# Interface mutations in a minibinder against an FkbM family methyltransferase

The binder covered a largely helical surface of an FkbM family methyltransferase from Sphingomonadaceae. This surface combined a stretch near the N terminus, rich in nonpolar side chains, with neighboring helices bearing lysines and arginines.

Target sequence: MQTLAKQMYRAIRFNPVVERTTNSLRRSATLNFDAIDLFVPISPGDIVIDGGANVGLVTSKAVRAGATVHAFEPNSVCFDILRKRFALHPNVHLHNKGLMDRDCTLTLSTPVAHREFDSIDTTVAASFVAESFDAPVTTETVTCIDISEFIMSLDKPVAVLKLDIEGAEIGAINRLIDTGAIDRIKFAVVETHERFSDELARQTEELKARLAELGLNDKVRLDWI

Starting design, an 88-residue minibinder of four helices: DELEKFLPDFEDDFEFDVKFLQKVVDNGFLDEKEYSLVMLQLIGTYFDQLFSKFDPDEADEFFEFMDDFFKKFAKNGIFKSFVKRFLN

Structure prediction before any mutation:
Amino acid sequence: MQTLAKQMYRAIRFNPVVERTTNSLRRSATLNFDAIDLFVPISPGDIVIDGGANVGLVTSKAVRAGATVHAFEPNSVCFDILRKRFALHPNVHLHNKGLMDRDCTLTLSTPVAHREFDSIDTTVAASFVAESFDAPVTTETVTCIDISEFIMSLDKPVAVLKLDIEGAEIGAINRLIDTGAIDRIKFAVVETHERFSDELARQTEELKARLAELGLNDKVRLDWI
Amino acid sequence: DELEKFLPDFEDDFEFDVKFLQKVVDNGFLDEKEYSLVMLQLIGTYFDQLFSKFDPDEADEFFEFMDDFFKKFAKNGIFKSFVKRFLN
Repeated sequence: MQTLAKQMYRAIRFNPVVERTTNSLRRSATLNFDAIDLFVPISPGDIVIDGGANVGLVTSKAVRAGATVHAFEPNSVCFDILRKRFALHPNVHLHNKGLMDRDCTLTLSTPVAHREFDSIDTTVAASFVAESFDAPVTTETVTCIDISEFIMSLDKPVAVLKLDIEGAEIGAINRLIDTGAIDRIKFAVVETHERFSDELARQTEELKARLAELGLNDKVRLDWI
Repeated sequence: DELEKFLPDFEDDFEFDVKFLQKVVDNGFLDEKEYSLVMLQLIGTYFDQLFSKFDPDEADEFFEFMDDFFKKFAKNGIFKSFVKRFLN
């Protein structure tokens, strides 16, 4: 008898699309869960920014801690789920926008999702990971805002800034340092994407050196789990 | 040991997510397909988070733990219905 956990794992992991992505089991073994513990010192009413909120996993944890959450997700499919998921929570502020080092408009490529959600079996798992492969995609034009200007517009400092924005993280952090807005942030947890290109790898190493020189390693965590 | 320190917060996080999504479904803001997408992503994340606390050689122990863990929360509501789809 297959256990419940093994059957769910198969639905997530043994879809052919998943086999071509980072092994999610291996990826888990290398991730550090400590980034989630950064929400532990959060007081009710603290501000959390969830950059790259996707379908709201990090936002949900911040809500549990009592935070006021600003969730940013430029992808319209994910954003529709966020809007529905958090419709009943008054302290979640949703933004169908990207975070960047400037105000801009970008064209994003997203997976075609018109039928990926018809089932919770292998089909749903395939839809969930289709964006990790050369799956059919649509393009959409999204609004991006200057992360520094957004943070400076807030009435309170940011307790936690989470950034998982598909390679724009390095520019965003450098922008915050350049403008001094980094001083309004207690902790920043950053998922880097250096595996996407040699240029991102170089930029990540440059940022690491900059953070060390400025004494910001304890504030800006690039080893986010 | 590291697992024992981690477990109380991990269980509280999962319970919060299950209860919160139940409320959203009860109020008509998610249908079953949307719920299934969100729940599958949540479970994938919970696998990722918890597996990091197990040695790679302990895969069977990991799955036995996860099975017991999910049994705690599959007593009623939409999560129970979701779980039953994998037990066919």

All structures, and every gain, loss or lack of change in binding, were computed rather than measured. Each mutant was built on and compared with the working design, the best one up to that point. Target residues are labeled as such, and all others belong to the binder.

## D13P+Q41K

The D13P+Q41K mutant underperformed the starting design in predicted binding. D13 in helix 1 had formed salt bridges with target K61 and R64, while Q41 in helix 2 had hydrogen-bonded to target N54 and rested against target V55. The mutant could not be placed reliably and was discarded. Proline removes the charge and tends to break helices, and lysine adds positive charge near a basic surface, so either could have been responsible.

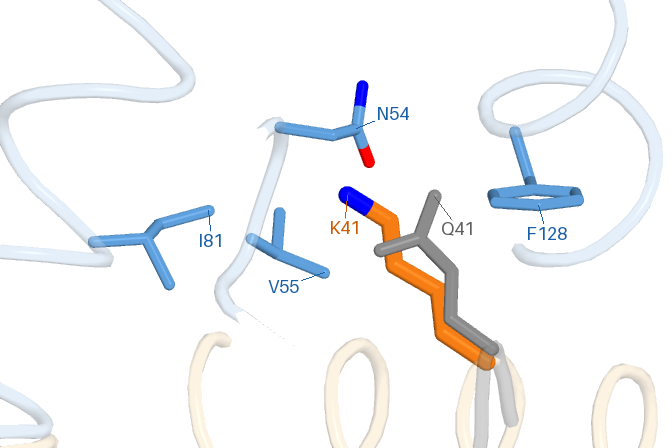
Q41K laid onto the earlier pose, with the old side chain gray, the new one orange and target N54, V55, I81 and F128 blue. Throughout, dashed lines are the polar contacts of just the one model drawn; a bond that most other predictions lack is treated as absent in the text.

## L37E

Following L37E, predicted binding was enhanced. The helix 2 leucine had lain against target F117, whereas the glutamate just reached target K84. The binder shifted, bringing F20 and V24 onto target L88 and breaking the salt bridge between D12 and target R64. An acid may have suited the nearby lysine, although the repositioning could also explain the gain. L37E was kept.

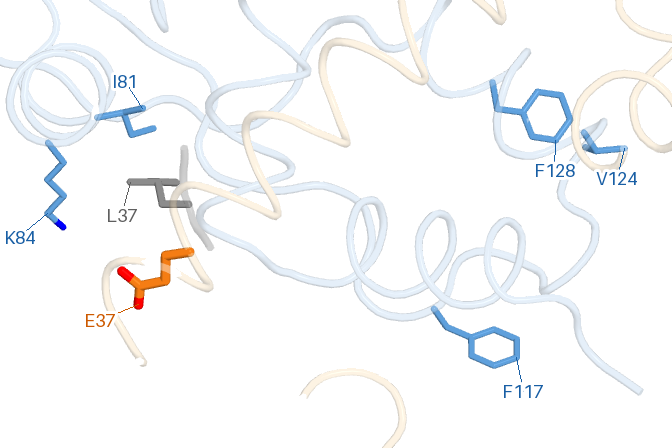
L37E with target I81, K84, F117, V124 and F128.

## F16I+F70L

Grafting F16I+F70L onto the working design greatly loosened its modelled grip. F16 in helix 1 had covered target V63 and R64, and F70 in helix 3 had covered target A5 and M8. No dependable binding pose emerged, and the pair was dropped. Smaller aliphatic side chains probably filled the space less well than the rings, though the effects at the two sites could not be separated.

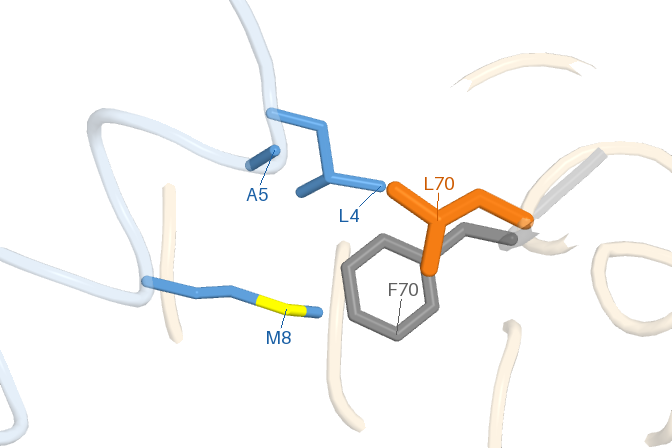
F70L laid onto the earlier pose, with target L4, A5 and M8.

## D17A

With D17A made, the binder was expected to bind far worse. D17 in helix 1 had made a hydrogen bond to target S60 and a salt bridge with target R85. Alanine can make neither, and the mutant's position on the target became uncertain, suggesting that the carboxylate was an anchor. D17 was retained.

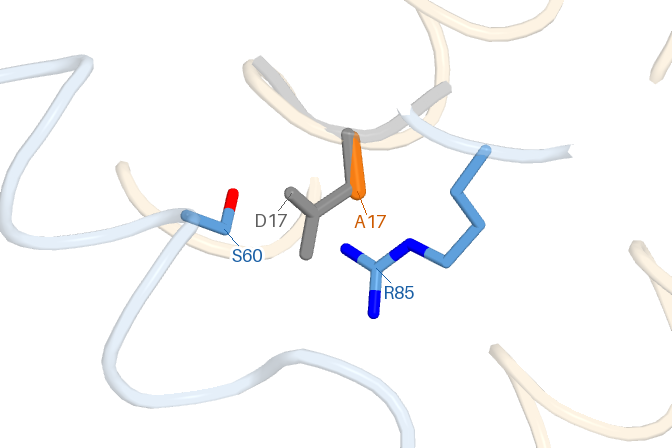
D17A laid onto the earlier pose, with target S60 and R85.

## S52M+L87I

Compared with the working design, the binder carrying S52M+L87I showed a gain in predicted affinity. Neither serine nor methionine at position 52 in helix 2 contacted the target consistently. In helix 4, L87 had leaned on target L4, while I87 only grazed target M8. The contacts did not explain the gain. Both mutations were carried forward.

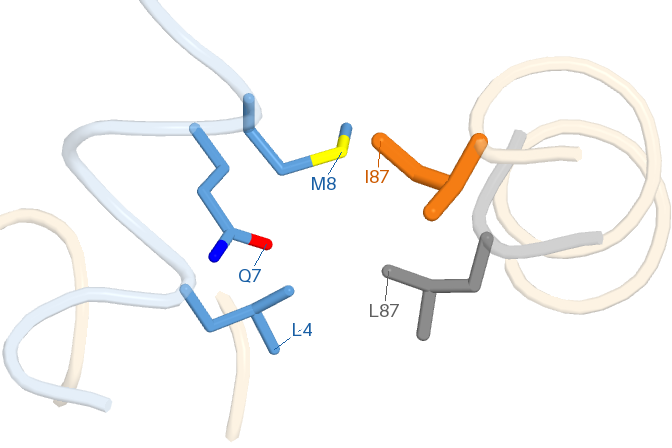
L87I with target L4, Q7 and M8.

## D13E+D48A+F51E

The D13E+D48A+F51E mutant outperformed the working design in computed binding. Position 13 exchanged salt bridges with target K61 and R64 for packing against target R64. In helix 2, D48 had bonded to target Y9 and R13, whereas A48 sat against target T22. Position 51 left target T122, and its new glutamate hydrogen-bonded to target Y9 and formed salt bridges with target R13 and R26.

E51 thus inherited the partners of D48 and reached another arginine. Moving the acid one helical turn plausibly matched this basic patch better, but no mutation was tested alone. All three were kept.

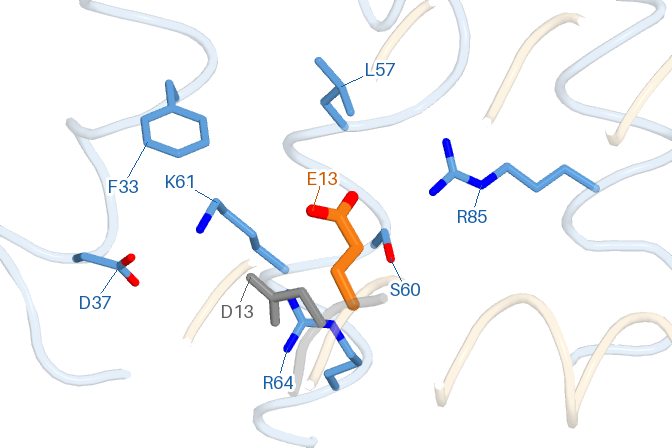
D13E with nearby target residues including D37, K61 and R64.

## V24A

Following V24A, predicted binding was essentially unaltered. The helix 1 valine had brushed target K84 and A87, and alanine made similarly faint contact with target L88. Elsewhere, F16 gained target H89 while E51 lost its salt bridge with target R26. The valine's extra bulk apparently mattered little, and the mutation was not adopted.

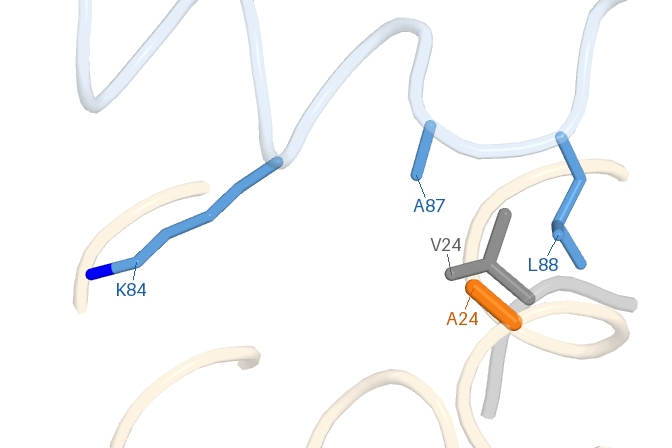
V24A with target K84, A87 and L88.

## K23E

Grafting K23E onto the working design improved its modelled grip. K23 in helix 1 had no lasting target contact, and E23 only skimmed target L88. The charge reversal may have favored longer-range attraction to the basic surface, since direct contacts offered little explanation. K23E was kept.

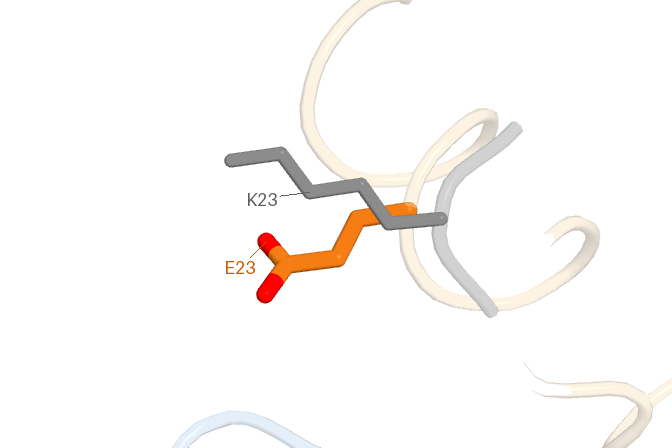
K23E, with no target residue near enough to be drawn.

## L40S+L42I

With L40S+L42I made, the binder was expected to bind better. In helix 2, L40 had packed against target I12 and V18, which the smaller serine scarcely reached. Conversely, I42 settled onto target R85, which leucine had only grazed. F10 also gained target F33, and V83 and F86 gained target L4 and M8, respectively. Redistributing bulk may have seated the binder more snugly, though neither mutation could be credited alone. Both were carried forward.

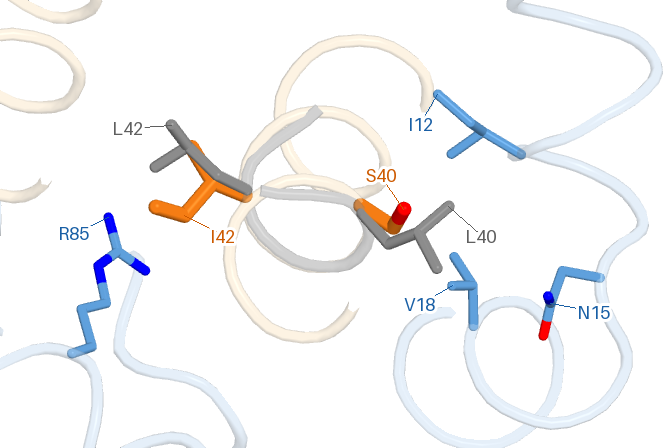
L40S+L42I with target I12, N15, V18 and R85.

## E34D+F70Y

Compared with the working design, the binder carrying E34D+F70Y showed a large loss of predicted affinity. Position 34 in helix 2 stayed against target K84 and added a salt bridge to it, while position 70 kept target M8 but lost target A5. The binder shifted, and F6 and F10 left target F33. The new ion pair apparently could not offset the disturbed packing, and the mutant was discarded.

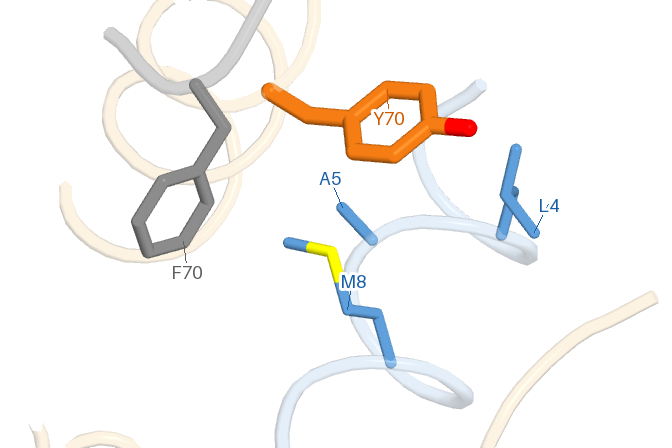
F70Y with target L4, A5 and M8.

## T45Q

The T45Q mutant fell far short of the working design in predicted binding. T45 in helix 2 had rested on target L25, and glutamine reached target L57 as well. However, the pose moved, separating F6 and F10 from target F33 and Q41 from target V18. A longer polar side chain may have fitted poorly between the leucines. T45 was retained.

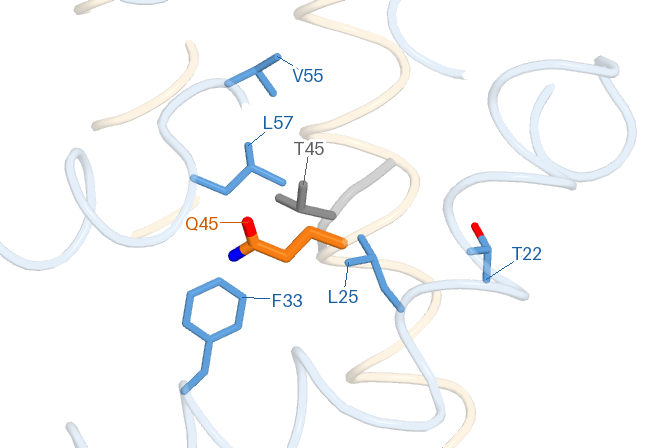
T45Q with target T22, L25, F33, V55 and L57.

## T45Q+F70Y

Following T45Q+F70Y, computed binding was reduced. Q45 again added target L57 to target L25 and here hydrogen-bonded to target R85. Y70 touched target L4 and M8 instead of target A5 and M8, and K53 lost target F33. The decline was milder than with T45Q alone, perhaps owing to the new hydrogen bond, but the pair was still dropped.

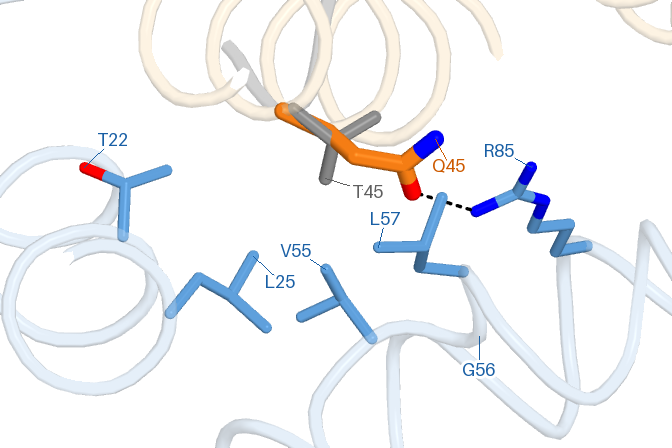
T45Q with nearby target residues including L25, L57 and R85.

## F70Y

Grafting F70Y alone onto the working design greatly loosened its predicted grip. Tyrosine preserved the contacts with target A5 and M8 and added target L4, yet F6 and F10 lost target F33, and Q41 lost its packing against target T21. Accommodating a hydroxyl on this nonpolar patch may have disturbed distant contacts. F70 was retained.

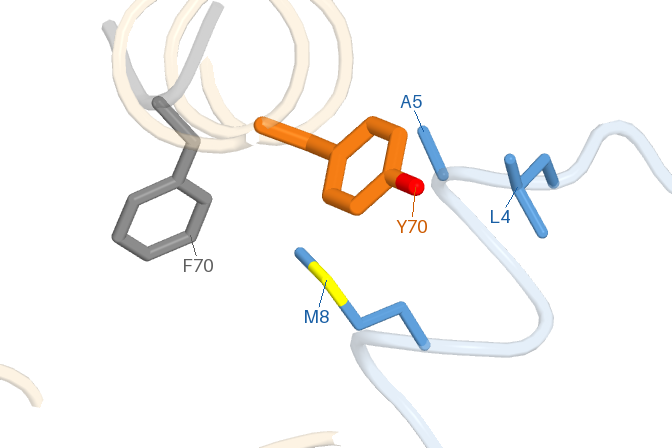
F70Y with target L4, A5 and M8.

## Q41M+F70Y

With Q41M+F70Y made, the binder was expected to bind far worse. Q41 had nestled among target V18, T21, V55 and I81 and hydrogen-bonded to target T21. Methionine kept these neighbors and added target V17 but lost the hydrogen bond, while Y70 held only target M8. Because F70Y alone had caused a large predicted loss, the effect of Q41M remained unclear. Neither was adopted.

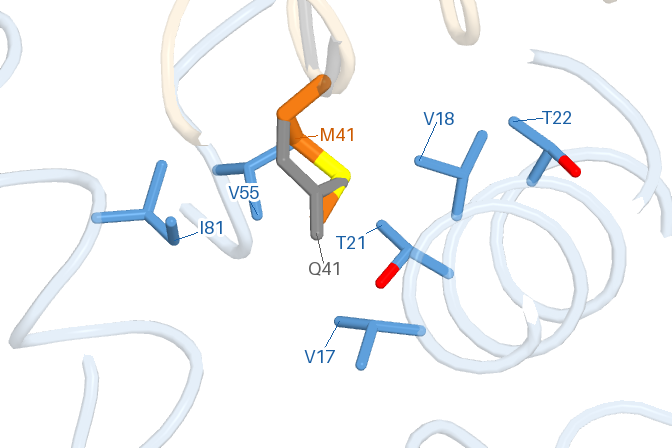
Q41M with target V17, V18, T21, T22, V55 and I81.

## E37K

Compared with the working design, the binder carrying E37K showed a loss of predicted affinity. E37 had by now formed a salt bridge with target K84. Lysine instead paired with target D80 and lay against target I81, but put positive charge beside target K84, and D17 lost its hydrogen bond to target S60. Repulsion probably outweighed the new pairing, and E37 was retained.

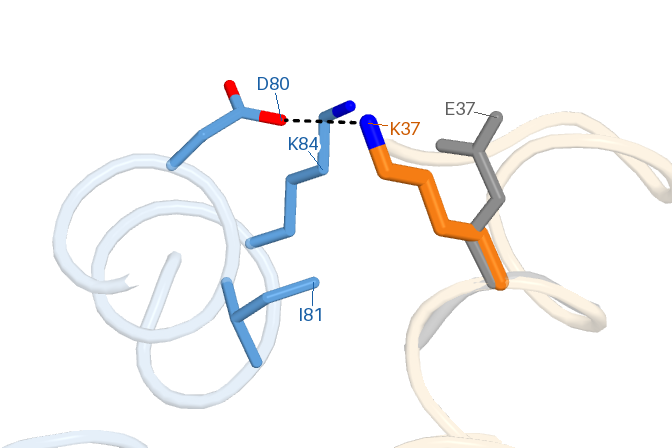
E37K with target D80, I81 and K84.

## D13E+K23E+L37E+L40S+L42I+D48A+F51E+S52M+L87I

The best design overall was the one reached with L40S+L42I. It carried these nine mutations and was predicted to bind far better than the starting design, with a confidently modelled interface.

Final sequence: DELEKFLPDFEDEFEFDVKFLQEVVDNGFLDEKEYSEVMSQIIGTYFAQLEMKFDPDEADEFFEFMDDFFKKFAKNGIFKSFVKRFIN

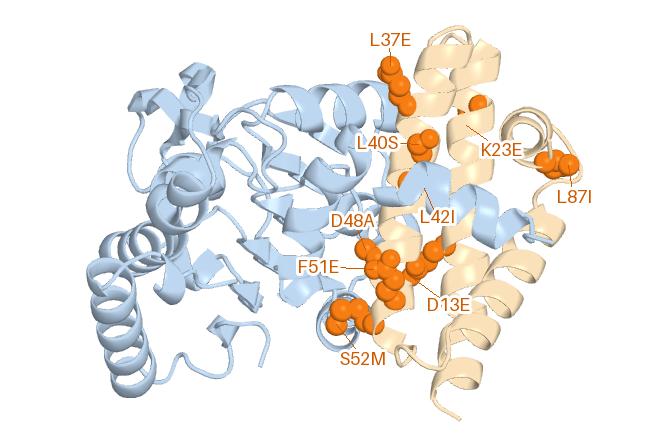
The final complex, with the target pale blue, the binder pale orange and side chains that differ from the start as orange spheres.

The predictions favored acids facing the target's basic residues: D17 at target S60 and R85, and E37 at target K84, both supported by single mutations. E23 helped despite minimal contact. E13 paired with target K61 and E51 with target R13 and R26, although these were tested only within a group.

Aromatic side chains carried much of the modelled packing. F47, F63, F70 and F86 covered the target's N-terminal helix, F6 and F10 met target F33, and F16 met target V63 and R64. Along helix 2, the favored design held a compact T45 against target L25, a hydrogen-bonding Q41 at target T21, and a small S40 together with a branched I42.

The predictions argued against removing the acid at position 17, or placing lysine at 37, glutamine at 45 or tyrosine at 70. D13P+Q41K and F16I+F70L were disfavored as pairs. Several disfavored mutants added local contacts while losing packing on target F33, suggesting that a new contact was worthwhile only if the wider interface stayed seated.